# Shaping a nanobody against a CENP-V/GFA domain protein

The nanobody covers a surface built largely from loops on a CENP-V/GFA domain-containing protein from Dothideomycetes. The patch includes the target's N-terminus and an exposed phenylalanine and leucine, with charged side chains alongside.

Target sequence: MAAPIIIKGRCACGEVTFQSSGFPQHLDFCYCTTCQQVTGAPFGAWTGIKRDTIVWEGPTAKYRVSNIATRSLCVQCGGTLVIQYDCYPNKTHVAAGTITKGSELLPKVGMHIFVKSKPAWYSIPDDGLPRYEEFDEEFLGVLKRYSAQMGRNDPAYEAPSEGNSHESITNS

Starting nanobody: EVQLVESGGGLVQAGGSLRLFCAASGFTVSSYFMAWLRQAPGKRREWVALITTDGSTKYADSVKDRFTISRDNAKNTVSLQMNSLKPEDTAIYFCARLKDYEIDLWGQGTQVTVSS

Structure prediction before any mutation:
């Protein structure tokens, strides 16, 4: 019996579409400056979906502003679509706002990351959720193991410093 | 051997109620996300309800407030209470187990027919 499509989404103009048989794993808000800039909002809202369950169609452009992740957008409308982390090759972080069918399956927000870069004009609600200055500790552990598996003491994988942690991890 | 077996389907008049049961063997239902899906004639299968390992539930918009998924750990079963049934709910209903956020085990399905 073939797996059903449970998630569908698209960019604002509809030229890029996707569908997935994978269930959303988490939903997290990232306040880093890159996420602010690509969304025009105080944070990016990202949901993890198993990569091999997603089928994409339409004209996307991929780009990197760090050496830990590739991002994508719609060529026609510029809509933000994806973060693909090198250290999570089997998980795609999809912009939650692009989901048009199955959005009720998204988990509740689990955490706020990169809150050190949160814009002054926005206040995070008192929701009891974990807040991390940069990446959460689980992600940092995955990143360190990934760097070790690549057999390298690469400066790009050094401990983060001040500034945007996405870029700081790639520049350290 | 792991298995899911659905029961409780049948013919019911619109506005009526029906309760479906899913019996699991070979694994513990509380250790997995469990789901109900359905397939109407000529249509793609669609998800209906989900229950997580911590007991949280989610529903498709078309059934929200009418259907309730629940789990009985002592009987190792998952059930779907369906109230205020409409002819549009006519379908084969499937129980499914999720592993690593994908369906990895299906039941055989049980037919629900809602007459107008």
């Amino acid at each position: 019996m073939a797996a059903p499509i449970i998630i569908k989404g698209r960019c604002a103009c509809g030229e890029v579409t996707f569908q997935s048989s994978g269930f959303p794993q988490h939903l997290d808000f990232c306040y880093c400056t890159t996420c602010q800039q690509v969304t025009g909002a105080p944070f990016g809202a990202w949901t993890g979906i198993k990569r091999d369950t997603i089928v994409w169609e339409g004209p996307t452009a991929k780009y990197r502003v760090s050496n830990i992740a590739t991002r994508s957008l719609c060529v026609q409308c510029g809509g933000t679509l994806v973060i693909q982390y090198d250290c999570y090759p089997n998980k795609t972080h999809v912009a939650a706002g692009t989901i048009t069918k199955g959005s009720e399956l998204l988990p509740k927000v689990g955490m706020h990351i990169f809150v050190k870069s949160k814009p002054a004009w926005y206040s995070i609600p008192d929701d009891g959720l974990p807040r991390y200055e940069e990446f959460d500790e689980e992600f940092l552990g995955v990143l360190k193991r990934y760097s070790a598996q690549m057999g390298r003491n690469d400066p790009a994988y050094e401990a983060p410093s001040e500034g945007n942690s996405h870029e700081s991890i790639t520049n350290s | 051997e792991v298995q899911l077996v659905e029961s409780g389907g049948g013919l019911v008049q619109a506005g009526g109620s029906l309760r479906l049961f899913c019996a699991a063997s070979g694994f513990t239902v509380s250790s997995y996300f469990m789901a109900w899906l359905r397939q109407a004639p000529g249509k793609r299968r669609e998800w209906v309800a989900l229950i997580t390992t911590d007991g949280s539930t989610k529903y498709a918009d078309s059934v929200k407030d009418r259907f309730t998924i629940s789990r009985d750990n002592a009987k190792n079963t998952v059930s779907l209470q369906m109230n205020s049934l409409k002819p549009e709910d006519t379908a084969i209903y499937f129980c499914a187990r999720l592993k690593d956020y994908e369906i990895d085990l299906w039941g055989q399905g049980t037919q629900v027919t809602v007459s107008s």

All structures here are computed, and every effect on binding is judged from a prediction model's view of the interface, not measured. Residues are numbered sequentially along each chain, not by an antibody scheme. Each variant is built on and compared with the template, the best design so far. Swapped residues always belong to the nanobody.

## Lys58Glu + Leu98Ile

Lys58 in CDR2 rests on target Leu105 and hydrogen-bonds to the target's Leu106 backbone, while Leu98 in CDR3 meets target Phe23. What follows from reversing the charge and moving the branch point?

The variant is a poorer predicted binder, with no reliable pose. Glutamate cannot donate lysine's hydrogen bond, which may explain the loss.

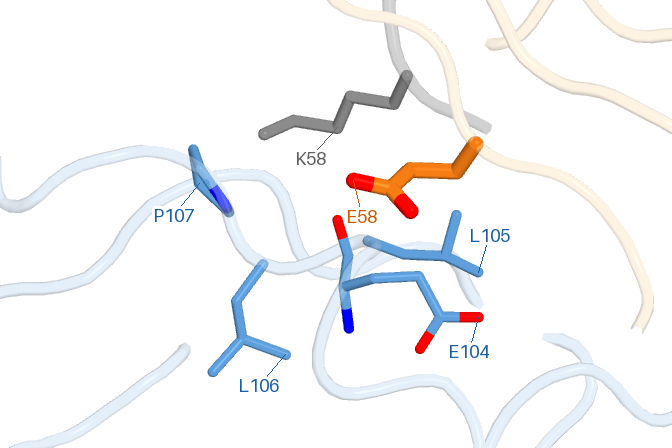
Lys58Glu near target Leu105 and Leu106, with the old side chain gray, the new one orange and target residues blue. The close-ups each come from a single predicted structure, whose polar contacts are dashed; the text follows the consensus of the predictions, so the two can differ.

## Lys58Glu + Lys99Glu

Lys58 holds target Leu105 and Leu106, whereas Lys99 has no lasting contact. What if both become glutamate?

This is a poorer predicted binder, and its placement is uncertain. Two setbacks now share Lys58Glu, which casts suspicion on that swap without isolating it.

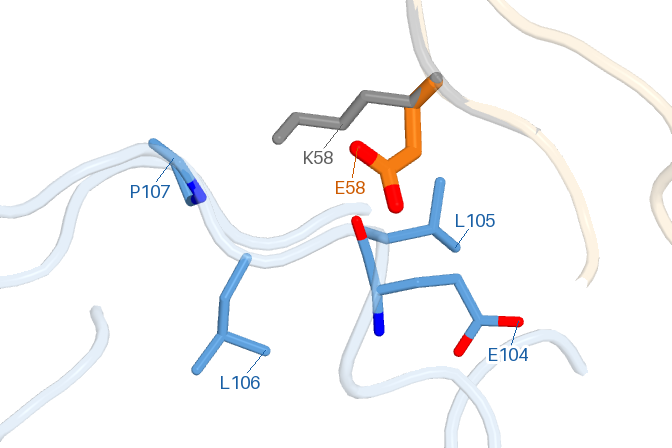
Lys58Glu laid onto the template's pose, beside target Leu105 and Leu106.

## Leu98Phe + Tyr101Asn

Leu98 touches target Phe23. Tyr101 lies against target Phe23 and Gln25, and its backbone hydrogen-bonds to that of Phe23. How does adding a ring at one position and removing it at the other play out?

A poorer predicted binder results, without a dependable pose. Phenylalanine may crowd the target's ring, and asparagine offers less packing surface than tyrosine.

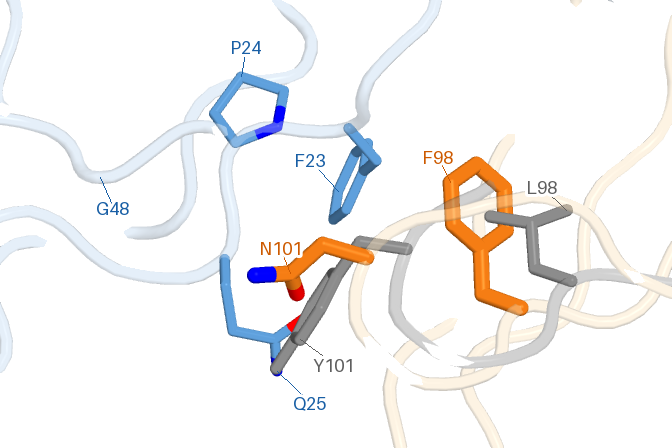
Leu98Phe + Tyr101Asn with target Phe23, Pro24 and Gln25.

## Leu50Phe + Asp100Gly

The nanobody's Leu50 grazes target Phe23 and Leu105, and Asp100 forms a salt bridge with target Lys50. What comes of enlarging one side chain and deleting the other?

The pair makes a poorer predicted binder that cannot be placed with confidence. Glycine cannot keep the salt bridge and phenylalanine may be too bulky, so either could be responsible.

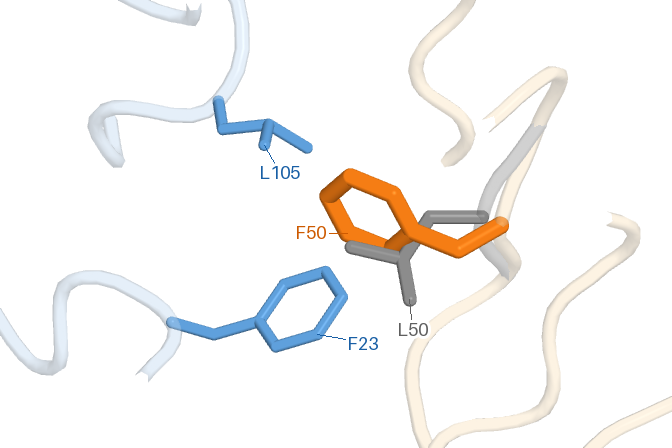
Leu50Phe laid onto the template's pose, near target Phe23 and Leu105.

## Leu98Ile + Lys99Gly

Leu98 sits on target Phe23, and Lys99 has no steady partner. What do isoleucine and glycine do here?

They give a better predicted binder, which becomes the template. Ile98 keeps the contact with target Phe23, and Gly99 has none. Elsewhere, nanobody Phe33, Leu50 and Tyr101 gain packing against target Gln25, Leu105 and Pro24, respectively, and nanobody Arg44 is no longer near the like-charged target Lys8. Packing is lost between Tyr101 and target Phe23, and between nanobody Ile103 and target Pro4. Glycine may let CDR3 settle differently, though neither swap can be credited alone.

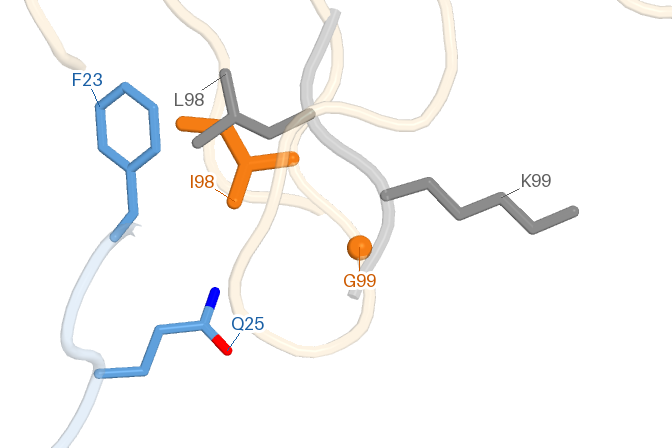
Leu98Ile + Lys99Gly with target Phe23 and Gln25.

## Phe33Leu + Ile98Met

Phe33 in CDR1 now leans on target Gln25, and Ile98 on target Phe23. How do two other hydrophobic residues compare?

The variant is a far poorer predicted binder and has no trustworthy pose. Hydrophobicity alone seems insufficient: the flat ring, the compact branched side chain or both may matter.

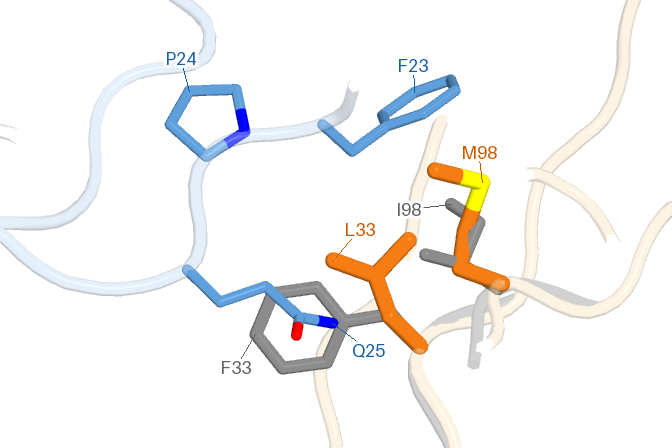
Phe33Leu + Ile98Met laid onto the template's pose, by target Phe23 and Gln25.

## Ile98Tyr + Ile103Tyr

Both isoleucines contact target Phe23 in the template. What happens when each becomes tyrosine?

The result is a much poorer predicted binder, with its orientation unresolved. Aromatic rings can stack, but two larger side chains probably lack room around the same phenylalanine.

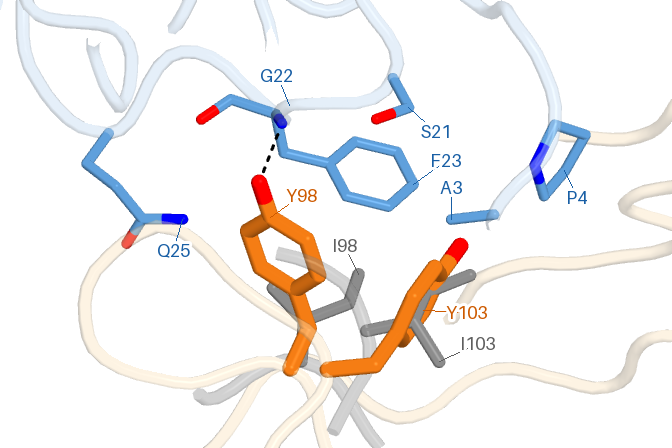
Ile98Tyr + Ile103Tyr with target Pro4, Phe23 and Gln25.

## Ile98Tyr + Tyr101Lys

Ile98 meets target Phe23. Tyr101 touches target Pro24, Gln25, His26, Gly48 and Lys91, with hydrogen bonds to Phe23, Gln25 and His26. How do tyrosine and lysine fare in their places?

They make a far poorer predicted binder, and no clear pose emerges. Crowding at 98 is plausible, as is repulsion between the new lysine and target Lys50 or Lys91.

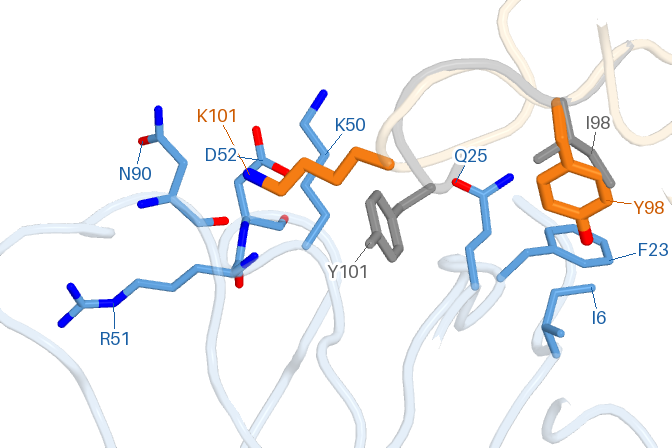
Ile98Tyr + Tyr101Lys laid onto the template's pose, near target Phe23, Gln25 and Lys50.

## Phe33Tyr + Glu102Arg

Phe33 touches target Gln25. Glu102 lies against target Lys50 and Thr53, forming a salt bridge with the lysine while close to the target's like-charged Asp52. What do an added hydroxyl and a reversed charge change?

This is about as good a predicted binder as the template, which stays. Tyr33 and Arg102 preserve the packing, but arginine bridges to target Asp52 and has Lys50 as a like-charged neighbor. With both charges on the target here, the reversal probably just exchanges attraction and repulsion.

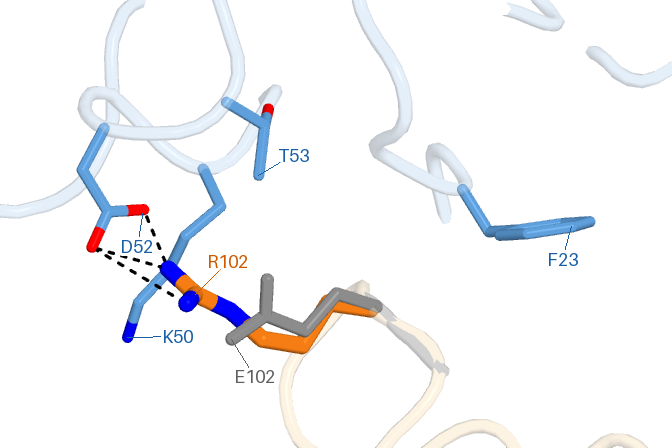
Glu102Arg with target Lys50, Asp52 and Thr53.

## Ile98Leu + Tyr101Lys

Ile98 contacts target Phe23, and Tyr101 reaches from that loop to target Lys91. What if leucine returns at 98, with lysine at 101?

A far poorer predicted binder emerges, lacking a reliable pose. Leucine contacts target Phe23 in the starting design, so the positive charge at 101 is the likelier cause.

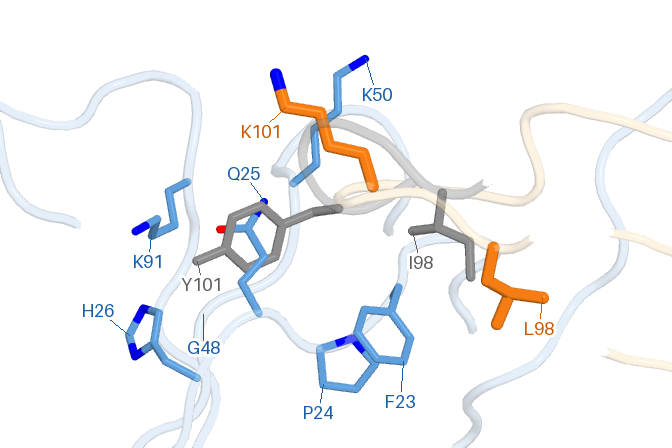
Ile98Leu + Tyr101Lys with target Phe23, Lys50 and Lys91.

## Ile98Val + Tyr101Met

Ile98 rests on target Phe23, while Tyr101 lines target Pro24 through His26. What is the effect of a smaller branched residue and a flexible, uncharged one?

The variant is a better predicted binder and takes over as the template. Val98 still touches target Phe23. Met101 keeps the backbone hydrogen bonds to target Phe23 and Gln25, loses the bond to His26, and lies against target Ile49, Lys50 and Lys91. Methionine may suit the lysines' hydrocarbon stems without repelling their tips, although valine could also contribute.

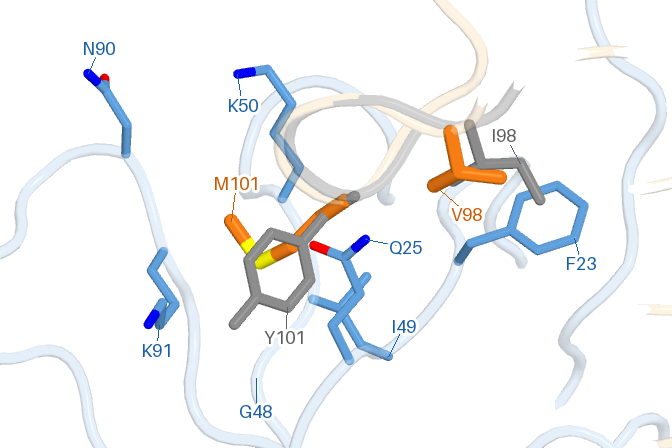
Ile98Val + Tyr101Met with target Phe23, Ile49, Lys50 and Lys91.

## Phe33Thr + Leu50Ile

Phe33 meets target Gln25, and Leu50 spans target Phe23 and Leu105. How do beta-branched residues serve at these positions?

They yield a much poorer predicted binder whose placement is unclear. Threonine probably lacks the ring's reach, and isoleucine may fit differently between the two hydrophobic target residues.

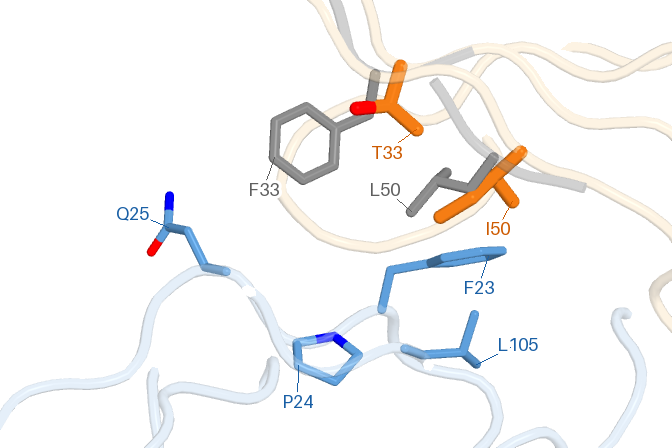
Phe33Thr + Leu50Ile with target Phe23, Gln25 and Leu105.

## Phe33His + Ala35Gln

Phe33 lies on target Gln25, whereas Ala35 makes no consistent contact. What if both become polar?

This is a far poorer predicted binder, with no convincing pose. Histidine is a smaller, more polar ring, and glutamine may disturb the nanobody's own packing where alanine fits.

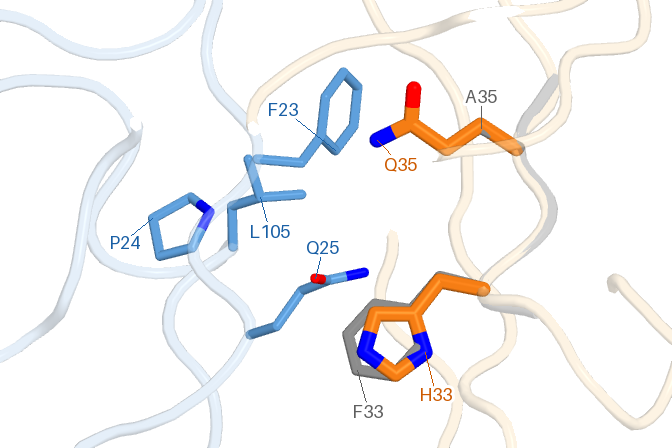
Phe33His + Ala35Gln laid onto the template's pose, near target Phe23, Gln25 and Leu105.

## Ala35Arg + Ile103Val

Ala35 has no regular partner, and Ile103 touches target Phe23. What follows from lengthening one and trimming the other?

The outcome is a far poorer predicted binder without a settled pose. Both larger, polar replacements for Ala35 accompany large losses, suggesting limited room, though lost packing at 103 may also count.

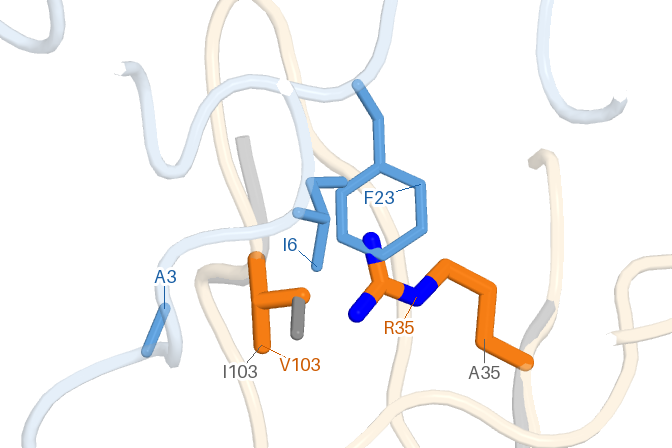
Ala35Arg + Ile103Val laid onto the template's pose, by target Ala3, Ile6 and Phe23.

## Asp100Ser + Ile103Asn

Asp100 pairs with target Lys50, and Ile103 sits against target Phe23. How do neutral polar side chains compare?

They produce a much poorer predicted binder, and its contacts cannot be read reliably. Serine gives up the charge and asparagine the hydrophobic surface, so two interactions probably suffer at once.

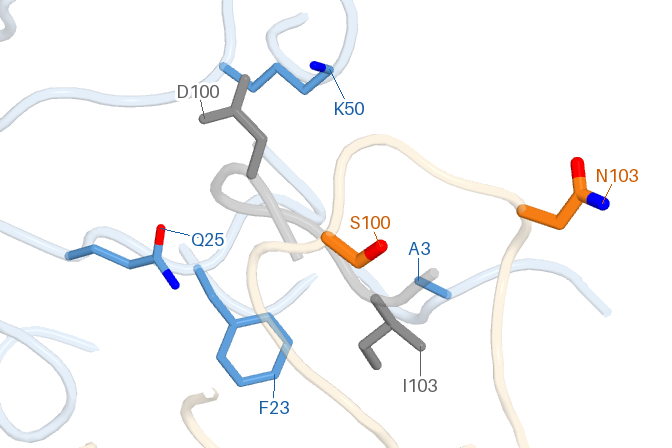
Asp100Ser + Ile103Asn laid onto the template's pose, near target Phe23 and Lys50.

## Phe33Tyr + Leu50Pro

Phe33 contacts target Gln25, while Leu50 contacts target Phe23 and Leu105. What do tyrosine and proline bring?

The variant is a far poorer predicted binder with an uncertain pose. Tyr33 appears tolerated alongside Glu102Arg, so proline is the stronger suspect. It shortens the side chain and may distort the strand that carries it.

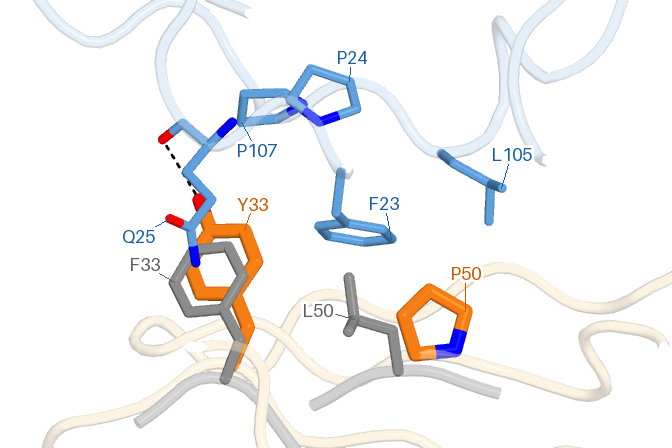
Phe33Tyr + Leu50Pro with target Phe23, Gln25 and Leu105.

## Tyr59Lys + Met101Trp

Tyr59 only brushes target Glu104, and Met101 lies against target Ile49, Lys50 and Lys91. What happens with a positive charge at the first and a large ring at the second?

A better predicted binder results and becomes the template. Trp101 keeps the backbone bond to target Phe23, and its packing shifts to target Phe23, Pro24 and Gln25. Lys59 still only brushes target Glu104.

Nanobody Arg45 and Lys58 gain hydrogen bonds to the backbones of target Ile5 and Leu105, respectively, and nanobody Glu46 gains a salt bridge to target Lys101. Nanobody Phe33 and Leu37 lose their packing on target Gln25 and Pro4. Tryptophan's broad face is a plausible cause of the gain, but the swaps are not tested separately.

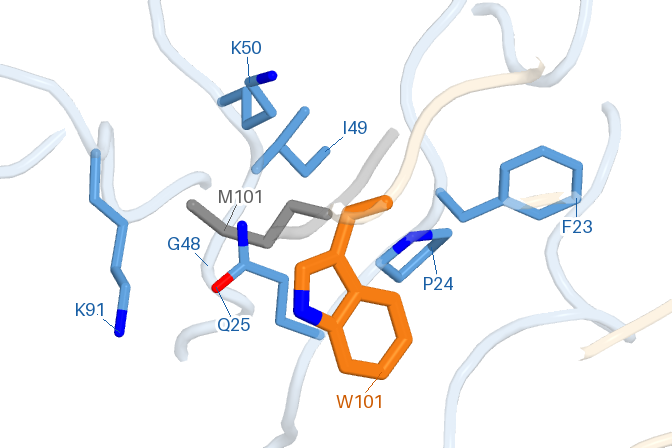
Met101Trp with target Phe23, Pro24, Gln25 and Lys50.

## Lys58Tyr + Asp100Leu

Lys58 hydrogen-bonds to the backbone of target Leu105 and Leu106. Asp100 holds target Lys50 through a salt bridge and a backbone hydrogen bond. What if both lose their charge?

The design is a far poorer predicted binder and has no dependable pose. Added hydrophobic surface probably cannot replace these polar anchors.

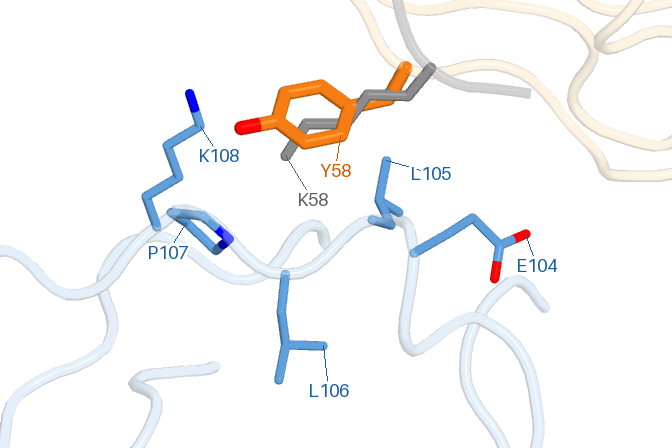
Lys58Tyr with target Leu105, Leu106 and Pro107.

## Tyr59Lys + Leu98Val + Lys99Gly + Tyr101Trp

The best design overall carries these four swaps. It is a far better predicted binder than the start, with a confidently modelled interface.

Final sequence: EVQLVESGGGLVQAGGSLRLFCAASGFTVSSYFMAWLRQAPGKRREWVALITTDGSTKKADSVKDRFTISRDNAKNTVSLQMNSLKPEDTAIYFCARVGDWEIDLWGQGTQVTVSS

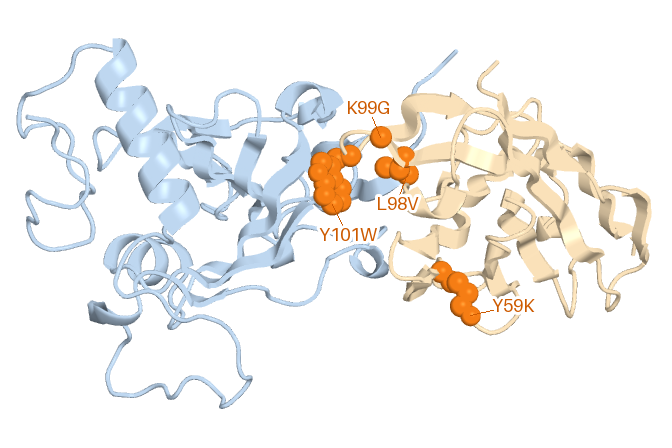
The final complex, with the target pale blue, the nanobody pale orange and side chains that differ from the start as orange spheres.

The predictions favor compact hydrophobic side chains around target Phe23: valine or isoleucine at nanobody position 98 and isoleucine at 103. They also favor glycine at 99 and a large, uncharged residue at 101 whose backbone bonds to the same phenylalanine. Because swaps come in pairs, these individual preferences are inferences.

Around that center, the favored nanobodies keep Leu50 and Lys58 at target Leu105, Asp100 opposite target Lys50, phenylalanine or tyrosine at 33, and alanine at 35. Position 102 seems to accept either charge. The untested framework also carries contacts, with Arg44, Arg45 and Trp106 along the target's N-terminus and Trp47 on target Leu105.

The predictions disfavor designs with rings at 98, lysine or asparagine at 101, bulk at 35 or proline at 50, and those that give up the charged anchors at 58 and 100.